Antibody Fv variants against transcription antitermination protein NusB

Target, NusB from Campylobacteraceae: MATRHQARQAVVSLLYAYEMGTDSKEFLEEFLEDKKIRNERKTQVVETFNKILEKKDDIDNVFKQHLKDEDISKVGLVERSIIRLGIFEIKFADTDKAVVINEAIELAKELASDTSPRFVNAILDKVSK

Starting Fv, with its heavy (HC) and light (LC) chains each numbered sequentially: VH: QVELVQSGAEVKKPGESLKISCKGSGYTFTRYWIGWVRQAPGKGLEWMGEIDLDDSETEYSPSFQGQVTISADKSISTAYLQWSSLKASDTAMYYCARGLNLFLFGAYWGQGTLVTVSS VL: DIALTQPASVSGSPGQSITISCTGTSSKSRGLNPASWYQQHPGKAPKLMIYEINRRPSGVSNRFSGSKSGNTASLTISGLQAEDEADYYCSSYDFITNTFVFGGGTKLTVL

Co-folded model of the target and the binder:
């Protein structure tokens, strides 16, 4: 069974692909099968992904509050996807904030650039619930 | 400053082996993938494959799977592209490149290594 | 696999705007993903001009812009200059296979 971290990686990748215009049901199914994300983890990934999209405006309003110029478009899209998942988990999924931040740092190390872990940490640390 | 420095031009004969190199500096080498791109004379760019420098995991374009070997030595921040038996059709310019993130391979490029394979 | 189609050539005069298209395979599982654009002058390594459809790396002129509509990405060069004469390649990422692909390239001639 895929780990919780692998499930988060998948959600971030799906959010990234969505922003790039790739959001078909066929893509979602093929992506998760290729990553060997099945059964309960598949249900969790799909539900999390869909809920983040449903609440995107609320999530982005929280995100903007912690940016100097309130401009999300200046943030790299991989970092945006990690932060959106993190805000969702803190504000709407009641996940322990320390767990969310630690996982987001690891995602940034794996998927983004050298400065991304510090940036992601700085934003999510300011998010309250 | 990110730099990718490739080994020098090669003139080889068909059937010979070859290993060319790409040395990275100015960044944390093991946090990124290094990819290889072929450009035959007068032709376009072809992505060949890439290697994750943290665990040496590779991905190959279907067109190049089994045709070349991509490897790395992270102790010296170097990726390699290797042929066991060169063909005349391997004559090309070969570039290495590093991404900005997992979804973008070509933010930084090496200077290229010209490989000429002829009798 | 993803296949990217570009026109073989385009031309324009100094000061004009031109657009180069890149059309991907129309597949529900493999649409045009992050579109990137590379400029290549003869004998030089490619240079990244646009990534994530419309973002410019540091140091790239704002005369270069990117857009996407459906499975077609576009690179627009405004205020065309002689130095813009080069080959231009689009590229995309395949989330399923974790591989990249290039378009066939477009030669831009500045007349």
């Amino acid at each position: 069974m895929a780990t919780r971290h692998q499930a988060r990686q998948a959600v971030v990748s799906l959010l990234y692909a969505y922003e790039m215009g790739t959001d078909s049901k066929e893509f979602l199914e093929e992506f998760l099968e290729d990553k060997k994300i099945r059964n309960e983890r598949k249900t969790q990934v799909v539900e999390t992904f869909n809920k983040i999209l449903e609440k995107k405006d609320d999530i982005d309003n929280v995100f903007k509050q912690h940016l100097k110029d309130e401009d999300i478009s200046k943030v790299g899209l991989v970092e945006r996807s990690i932060i959106r998942l993190g805000i969702f988990e803190i504000k709407f999924a009641d996940t322990d904030k320390a767990v969310v931040i630690n996982e987001a740092i690891e995602l940034a190390k794996e998927l983004a650039s050298d400065t991304s872990p510090r940036f992601v940490n700085a934003i999510l640390d300011k998010v309250s619930k | 400053q990110v730099e990718l420095v490739q080994s020098g031009a090669e003139v080889k004969k068909p059937g010979e082996s070859l290993k060319i190199s790409c040395k990275g500096s100015g960044y944390t080498f093991t946090r990124y993938w290094i990819g290889w791109v072929r450009q035959a004379p007068g032709k376009g760019l072809e992505w060949m494959g890439e290697i994750d420098l943290d665990d040496s995991e590779t991905e190959y374009s279907p067109s190049f799977q089994g045709q070349v070997t991509i490897s790395a030595d992270k102790s010296i921040s170097t990726a390699y592209l290797q042929w066991s038996s060169l063909k005349a059709s391997d004559t090309a310019m070969y570039y290495c490149a590093r991404g900005l993130n997992l979804f973008l391979f070509g933010a930084y490029w090496g200077q290229g290594t010209l490989v000429t394979v002829s009798s | 696999d993803i296949a990217l189609t570009q026109p073989a050539s385009v031309s324009g005069s100094p000061g004009q705007s031109i657009t180069i298209s890149c059309t991907g395979t129309s597949s529900k599982s493999r649409g045009l993903n992050p579109a990137s654009w590379y400029q290549q002058h003869p004998g030089k390594a490619p240079k990244l001009m646009i990534y994530e459809i419309n973002r410019r790396p540091s140091g790239v002129s704002n005369r270069f812009s990117g857009s996407k509509s459906g499975n077609t990405a576009s690179l627009t060069i405004s205020g065309l200059q002689a130095e813009d004469e080069a080959d231009y390649y689009c590229s995309s990422y395949d989330f399923i296979t974790n591989t990249f692909v290039f378009g066939g390239g477009t030669k831009l001639t500045v007349l």

All structures and outcomes here are computed predictions, untested by experiment.

Design 1. The starting Fv is the first working design. In its CDR-H3, HC L102 rests against target L111, and their backbones share a hydrogen bond. Is HC L102→Y worth making? Result: Probably not; binding is predicted to fall sharply. No reliable bound structure emerges, so contacts cannot explain why tyrosine fares badly in this background.

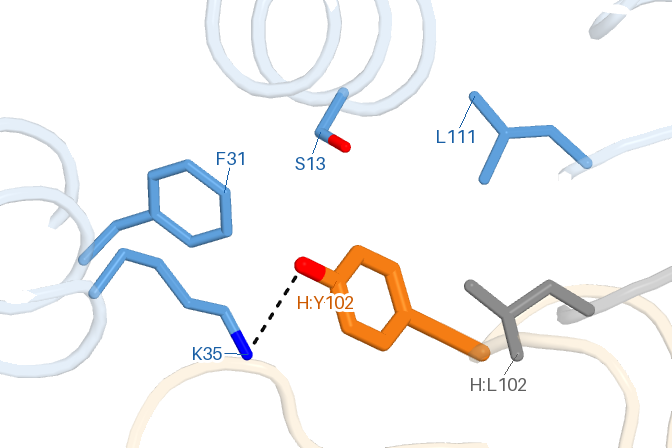
HC L102→Y near target S13, F31, K35 and L111, with the old side chain gray, the new one orange and target residues blue. Throughout, dashed lines are the polar contacts of just the one model drawn; the text follows the consensus of the predictions, so the two can differ.

Design 2. LC F95, in CDR-L3, lies against target Y16, A17 and F27. What would you expect LC F95→V to do to binding, if anything? Result: It is predicted to weaken it greatly. Valine touches target F27 and F31 but misses Y16 and A17. Elsewhere, HC L100 gains target S113, while HC F103 loses target S13 and LC K28 loses target E26. Valine seems too short to span this hydrophobic patch.

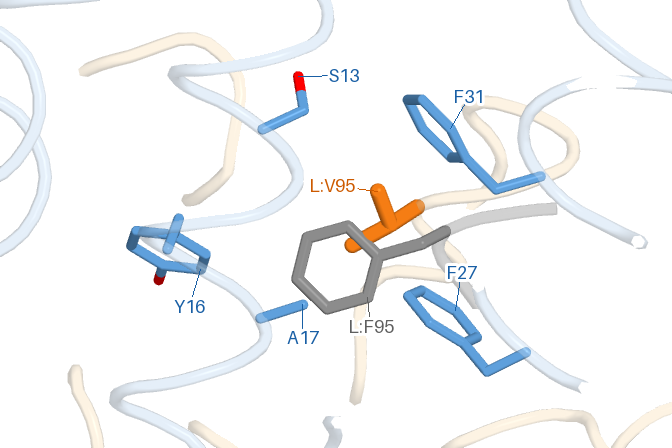
LC F95→V with target S13, Y16, A17, F27 and F31.

Design 3. HC F103, in CDR-H3, nestles against target S13, Y16 and V78. Up, down or flat: where does binding go after HC F103→P? Result: Far down, in the prediction, and the Fv cannot be placed with confidence. Proline removes the aromatic ring and constrains the backbone, and either could be responsible.

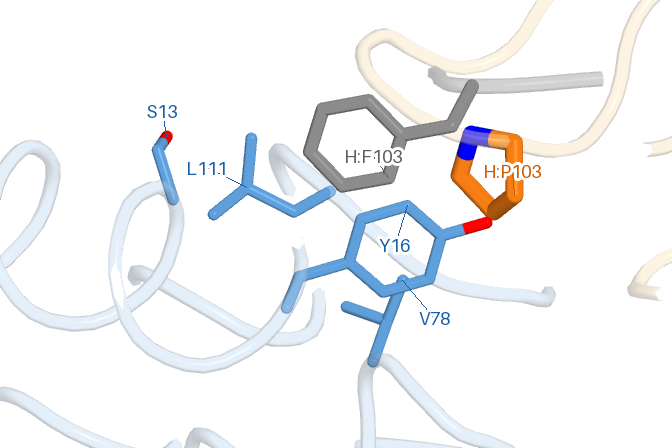
HC F103→P with target S13, Y16, V78 and L111.

Design 4. LC R30, in CDR-L1, forms a salt bridge with target E30. Imagine the working design with only LC R30→D changed. How would its affinity compare? Result: Lower affinity is predicted. Aspartate touches target F27, but the salt bridge is gone. LC K28 also loses target S24 and E26, and HC R31 loses its hydrogen bond to the target K109 backbone. A negative charge probably sits poorly beside the target's glutamate.

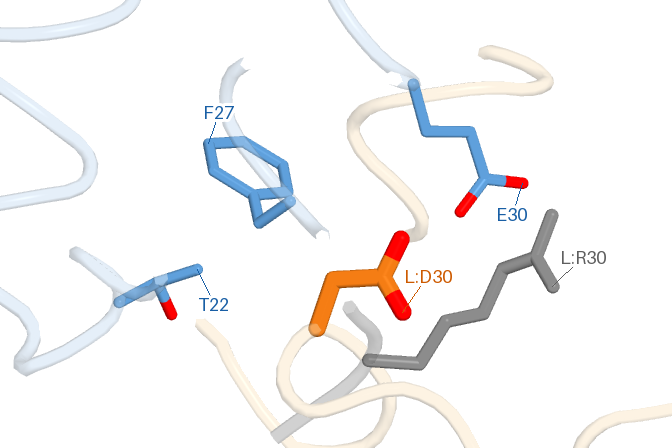
LC R30→D with target T22, F27 and E30.

Design 5. HC F103 contacts target S13, Y16 and V78, while LC I96, in CDR-L3, contacts target F27, E30, F31 and D34. How would HC F103→P together with LC I96→L change the interaction? Result: The pair is expected to weaken it severely, and no dependable complex is modelled. The proline alone does as much in design 3, so this says little about the leucine.

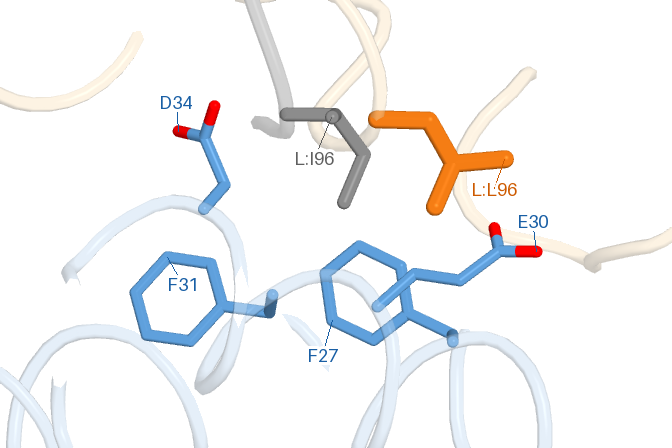
LC I96→L with target F27, E30, F31 and D34.

Design 6. HC L104, in CDR-H3, has no consistent contact with the target. Is HC L104→V worthwhile? Result: Probably, yes. A large gain in binding is predicted, and this becomes the working design. Valine only grazes target Y16, while LC K28 loses target E26 and LC S29 loses its hydrogen bond to target E30. These contacts do not explain the gain; a shorter, beta-branched side chain may help the loop settle.

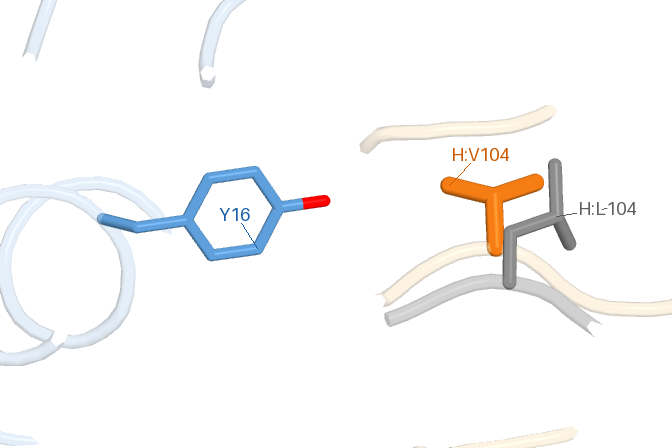
HC L104→V with target Y16.

Design 7. LC S29, in CDR-L1, leans on target E26. What, if anything, should LC S29→Y do to binding strength? Result: Probably nothing, according to the prediction, and serine stays. Tyrosine meets the same glutamate, and its ring apparently finds nothing more to grip.

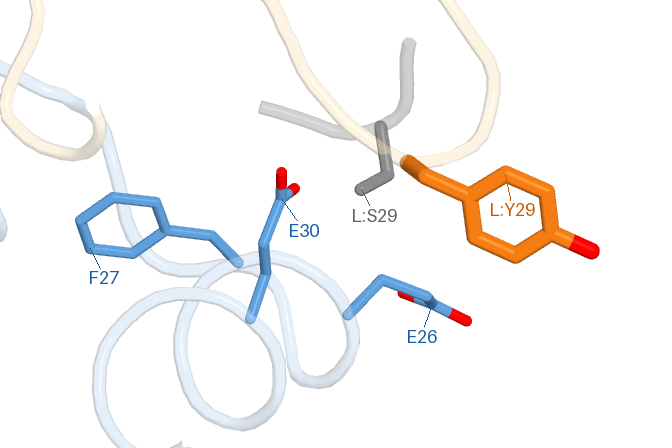
LC S29→Y with target E26, F27 and E30.

Design 8. HC V104 just brushes target Y16. Is binding up, down or flat after HC V104→T? Result: Flat, as computed, so valine stays. Threonine makes the same faint contact. Both are small and beta-branched, which suggests that shape matters more here than hydrophobicity.

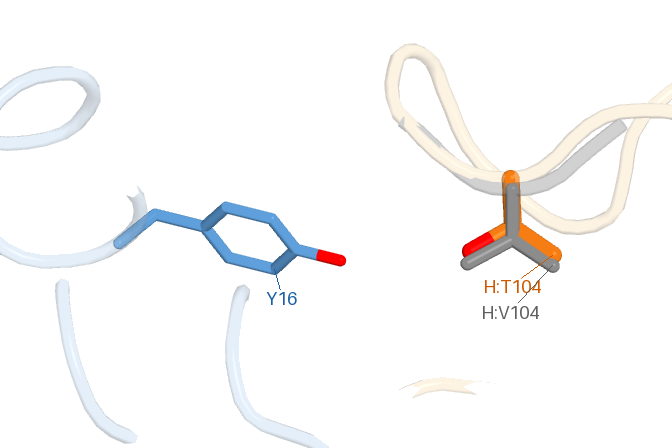
HC V104→T with target Y16.

Design 9. HC F103 still sits against target S13, Y16 and V78. Picture a variant differing from the working design only by HC F103→V. How does its affinity compare? Result: Much lower affinity is predicted, with no trustworthy placement on the target. Valine lacks proline's backbone ring yet also fares badly, pointing to loss of the large aromatic side chain as the shared cause.

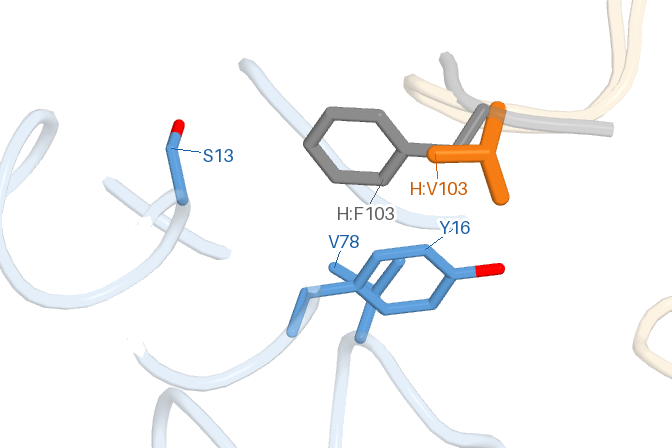
HC F103→V with target S13, Y16 and V78.

Design 10. LC E52, in CDR-L2, hydrogen-bonds to target Y16 and the target L77 backbone, and presses against both residues. How would LC E52→N alter the interaction? Result: It is predicted to weaken it greatly, leaving the bound arrangement uncertain. Shorter and uncharged, asparagine probably cannot sustain those hydrogen bonds.

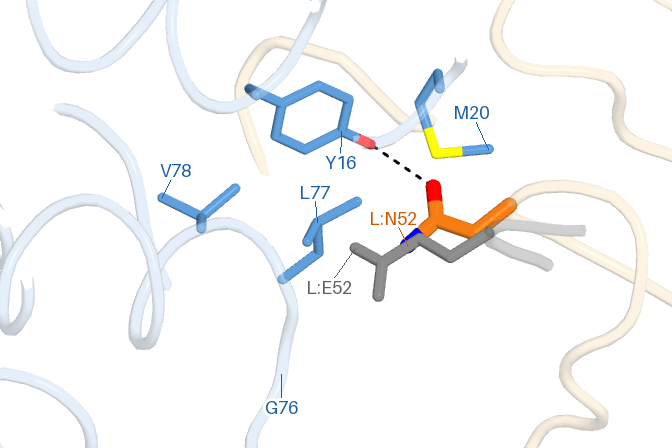
LC E52→N with target Y16, M20, G76, L77 and V78.

Design 11. LC A35, in CDR-L1, makes only glancing contact with target M20. Is LC A35→G worth a try? Result: Probably, yes. Stronger binding is predicted, and glycine joins the working design. The contact remains marginal and does not account for the gain. Removing the methyl group may give the loop useful room or flexibility.

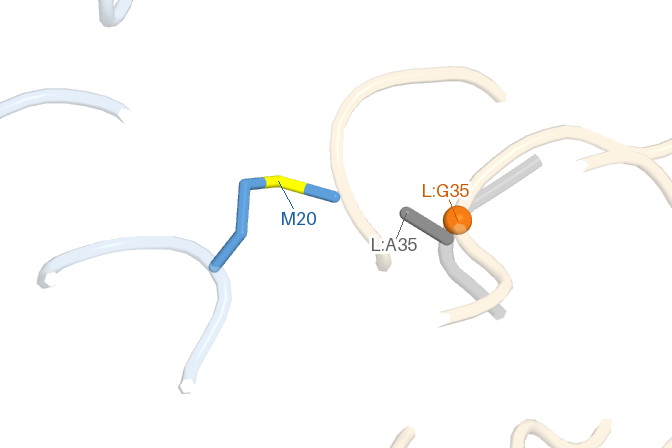
LC A35→G with target M20.

Design 12. HC L53, in CDR-H2, makes no lasting contact with the target. What effect on binding would you expect from HC L53→P? Result: Essentially none is predicted, and leucine stays. Proline likewise remains off the target, which may be why it is tolerated, although LC I96 loses touch with target D34.

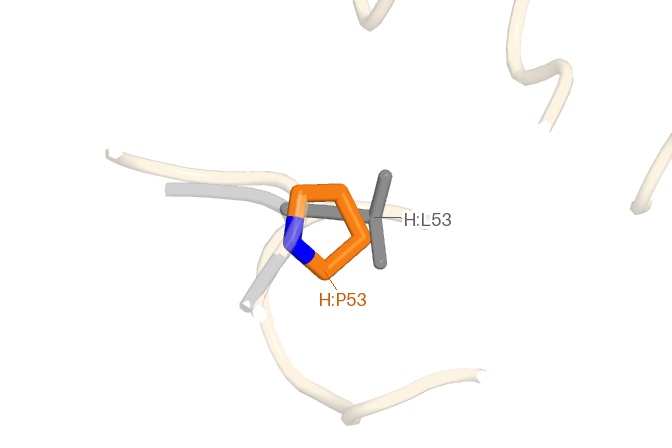
HC L53→P, with no target residue close enough to draw.

Design 13. LC I96 lies along target F27, E30, F31 and D34. Up, down or flat after LC I96→L alone? Result: Predicted binding is flat, and isoleucine stays. Leucine keeps target F27, E30 and F31 but drops D34, suggesting that either isomer covers the aromatic residues adequately.

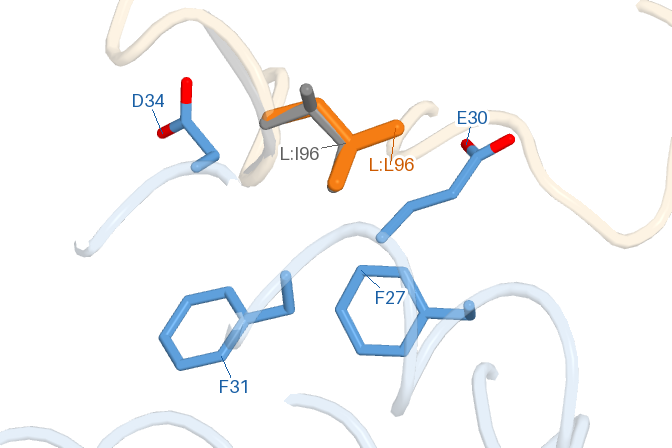
LC I96→L with target F27, E30, F31 and D34.

Design 14. HC D52, in CDR-H2, has no stable target contact, while HC L102 holds target L111 through packing and a backbone hydrogen bond. Suppose a variant carries both HC D52→N and HC L102→Y. How would its affinity compare with the working design's? Result: Higher affinity is predicted, and both substitutions carry forward. HC N52 stays off the target and HC Y102 repeats leucine's interactions, so contacts leave the gain unexplained, and neither substitution can be credited alone. The contrast with design 1 suggests that tyrosine's effect depends on its background, which now includes HC N52, HC V104 and LC G35.

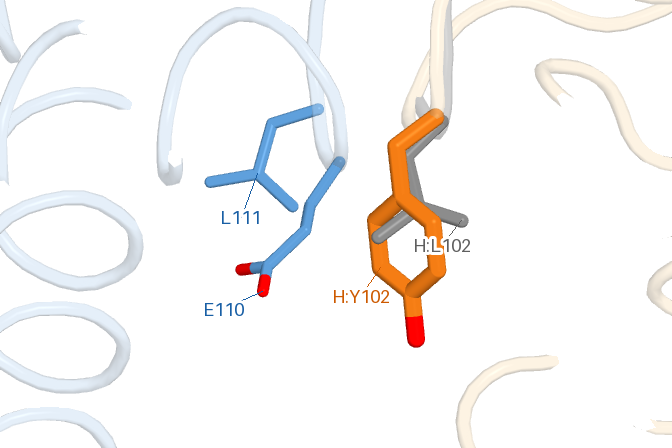
HC L102→Y with target E110 and L111.

Design 15. HC Y102 touches target L111 and bonds to it backbone to backbone. How would HC Y102→R change the interaction? Result: No real change is expected, and tyrosine stays. Arginine preserves both interactions, and LC F95 picks up target F31. A backbone hydrogen bond needs no particular side chain, which may explain the tolerance in this background.

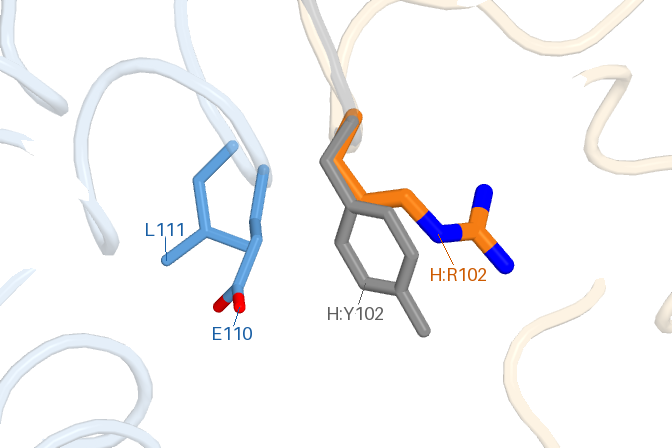
HC Y102→R with target E110 and L111.

Design 14 ranks best overall. It carries HC D52→N, HC L102→Y, HC L104→V and LC A35→G, and is predicted to bind far better than the start, through a confidently modelled interface.

Its sequence: VH: QVELVQSGAEVKKPGESLKISCKGSGYTFTRYWIGWVRQAPGKGLEWMGEINLDDSETEYSPSFQGQVTISADKSISTAYLQWSSLKASDTAMYYCARGLNYFVFGAYWGQGTLVTVSS VL: DIALTQPASVSGSPGQSITISCTGTSSKSRGLNPGSWYQQHPGKAPKLMIYEINRRPSGVSNRFSGSKSGNTASLTISGLQAEDEADYYCSSYDFITNTFVFGGGTKLTVL

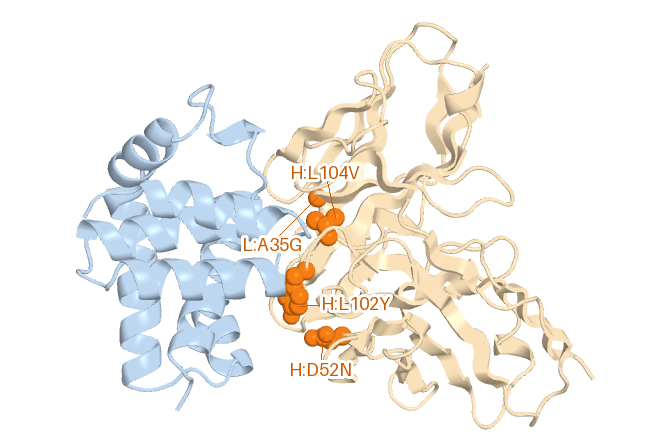
The whole final complex, with the target pale blue, the binder pale orange and side chains that differ from the start as orange spheres.

The predictions favor aromatic rings at HC F103 and LC F95 and a glutamate at LC E52, all gathered around target Y16, plus a positive charge at LC R30 facing target E30. Isoleucine or leucine serves at LC 96. HC 102 bonds through its backbone to target L111 and accepts tyrosine or arginine in the final background. HC R31 and HC Y32 add polar contacts with target D114, though neither is varied here.

At the fringe of the interface, the predictions favor small residues: valine or threonine at HC 104 and glycine at LC 35. They argue against shrinking either phenylalanine, replacing LC E52 with a shorter neutral residue, reversing the charge of LC R30, or assuming that HC Y102 suits every background.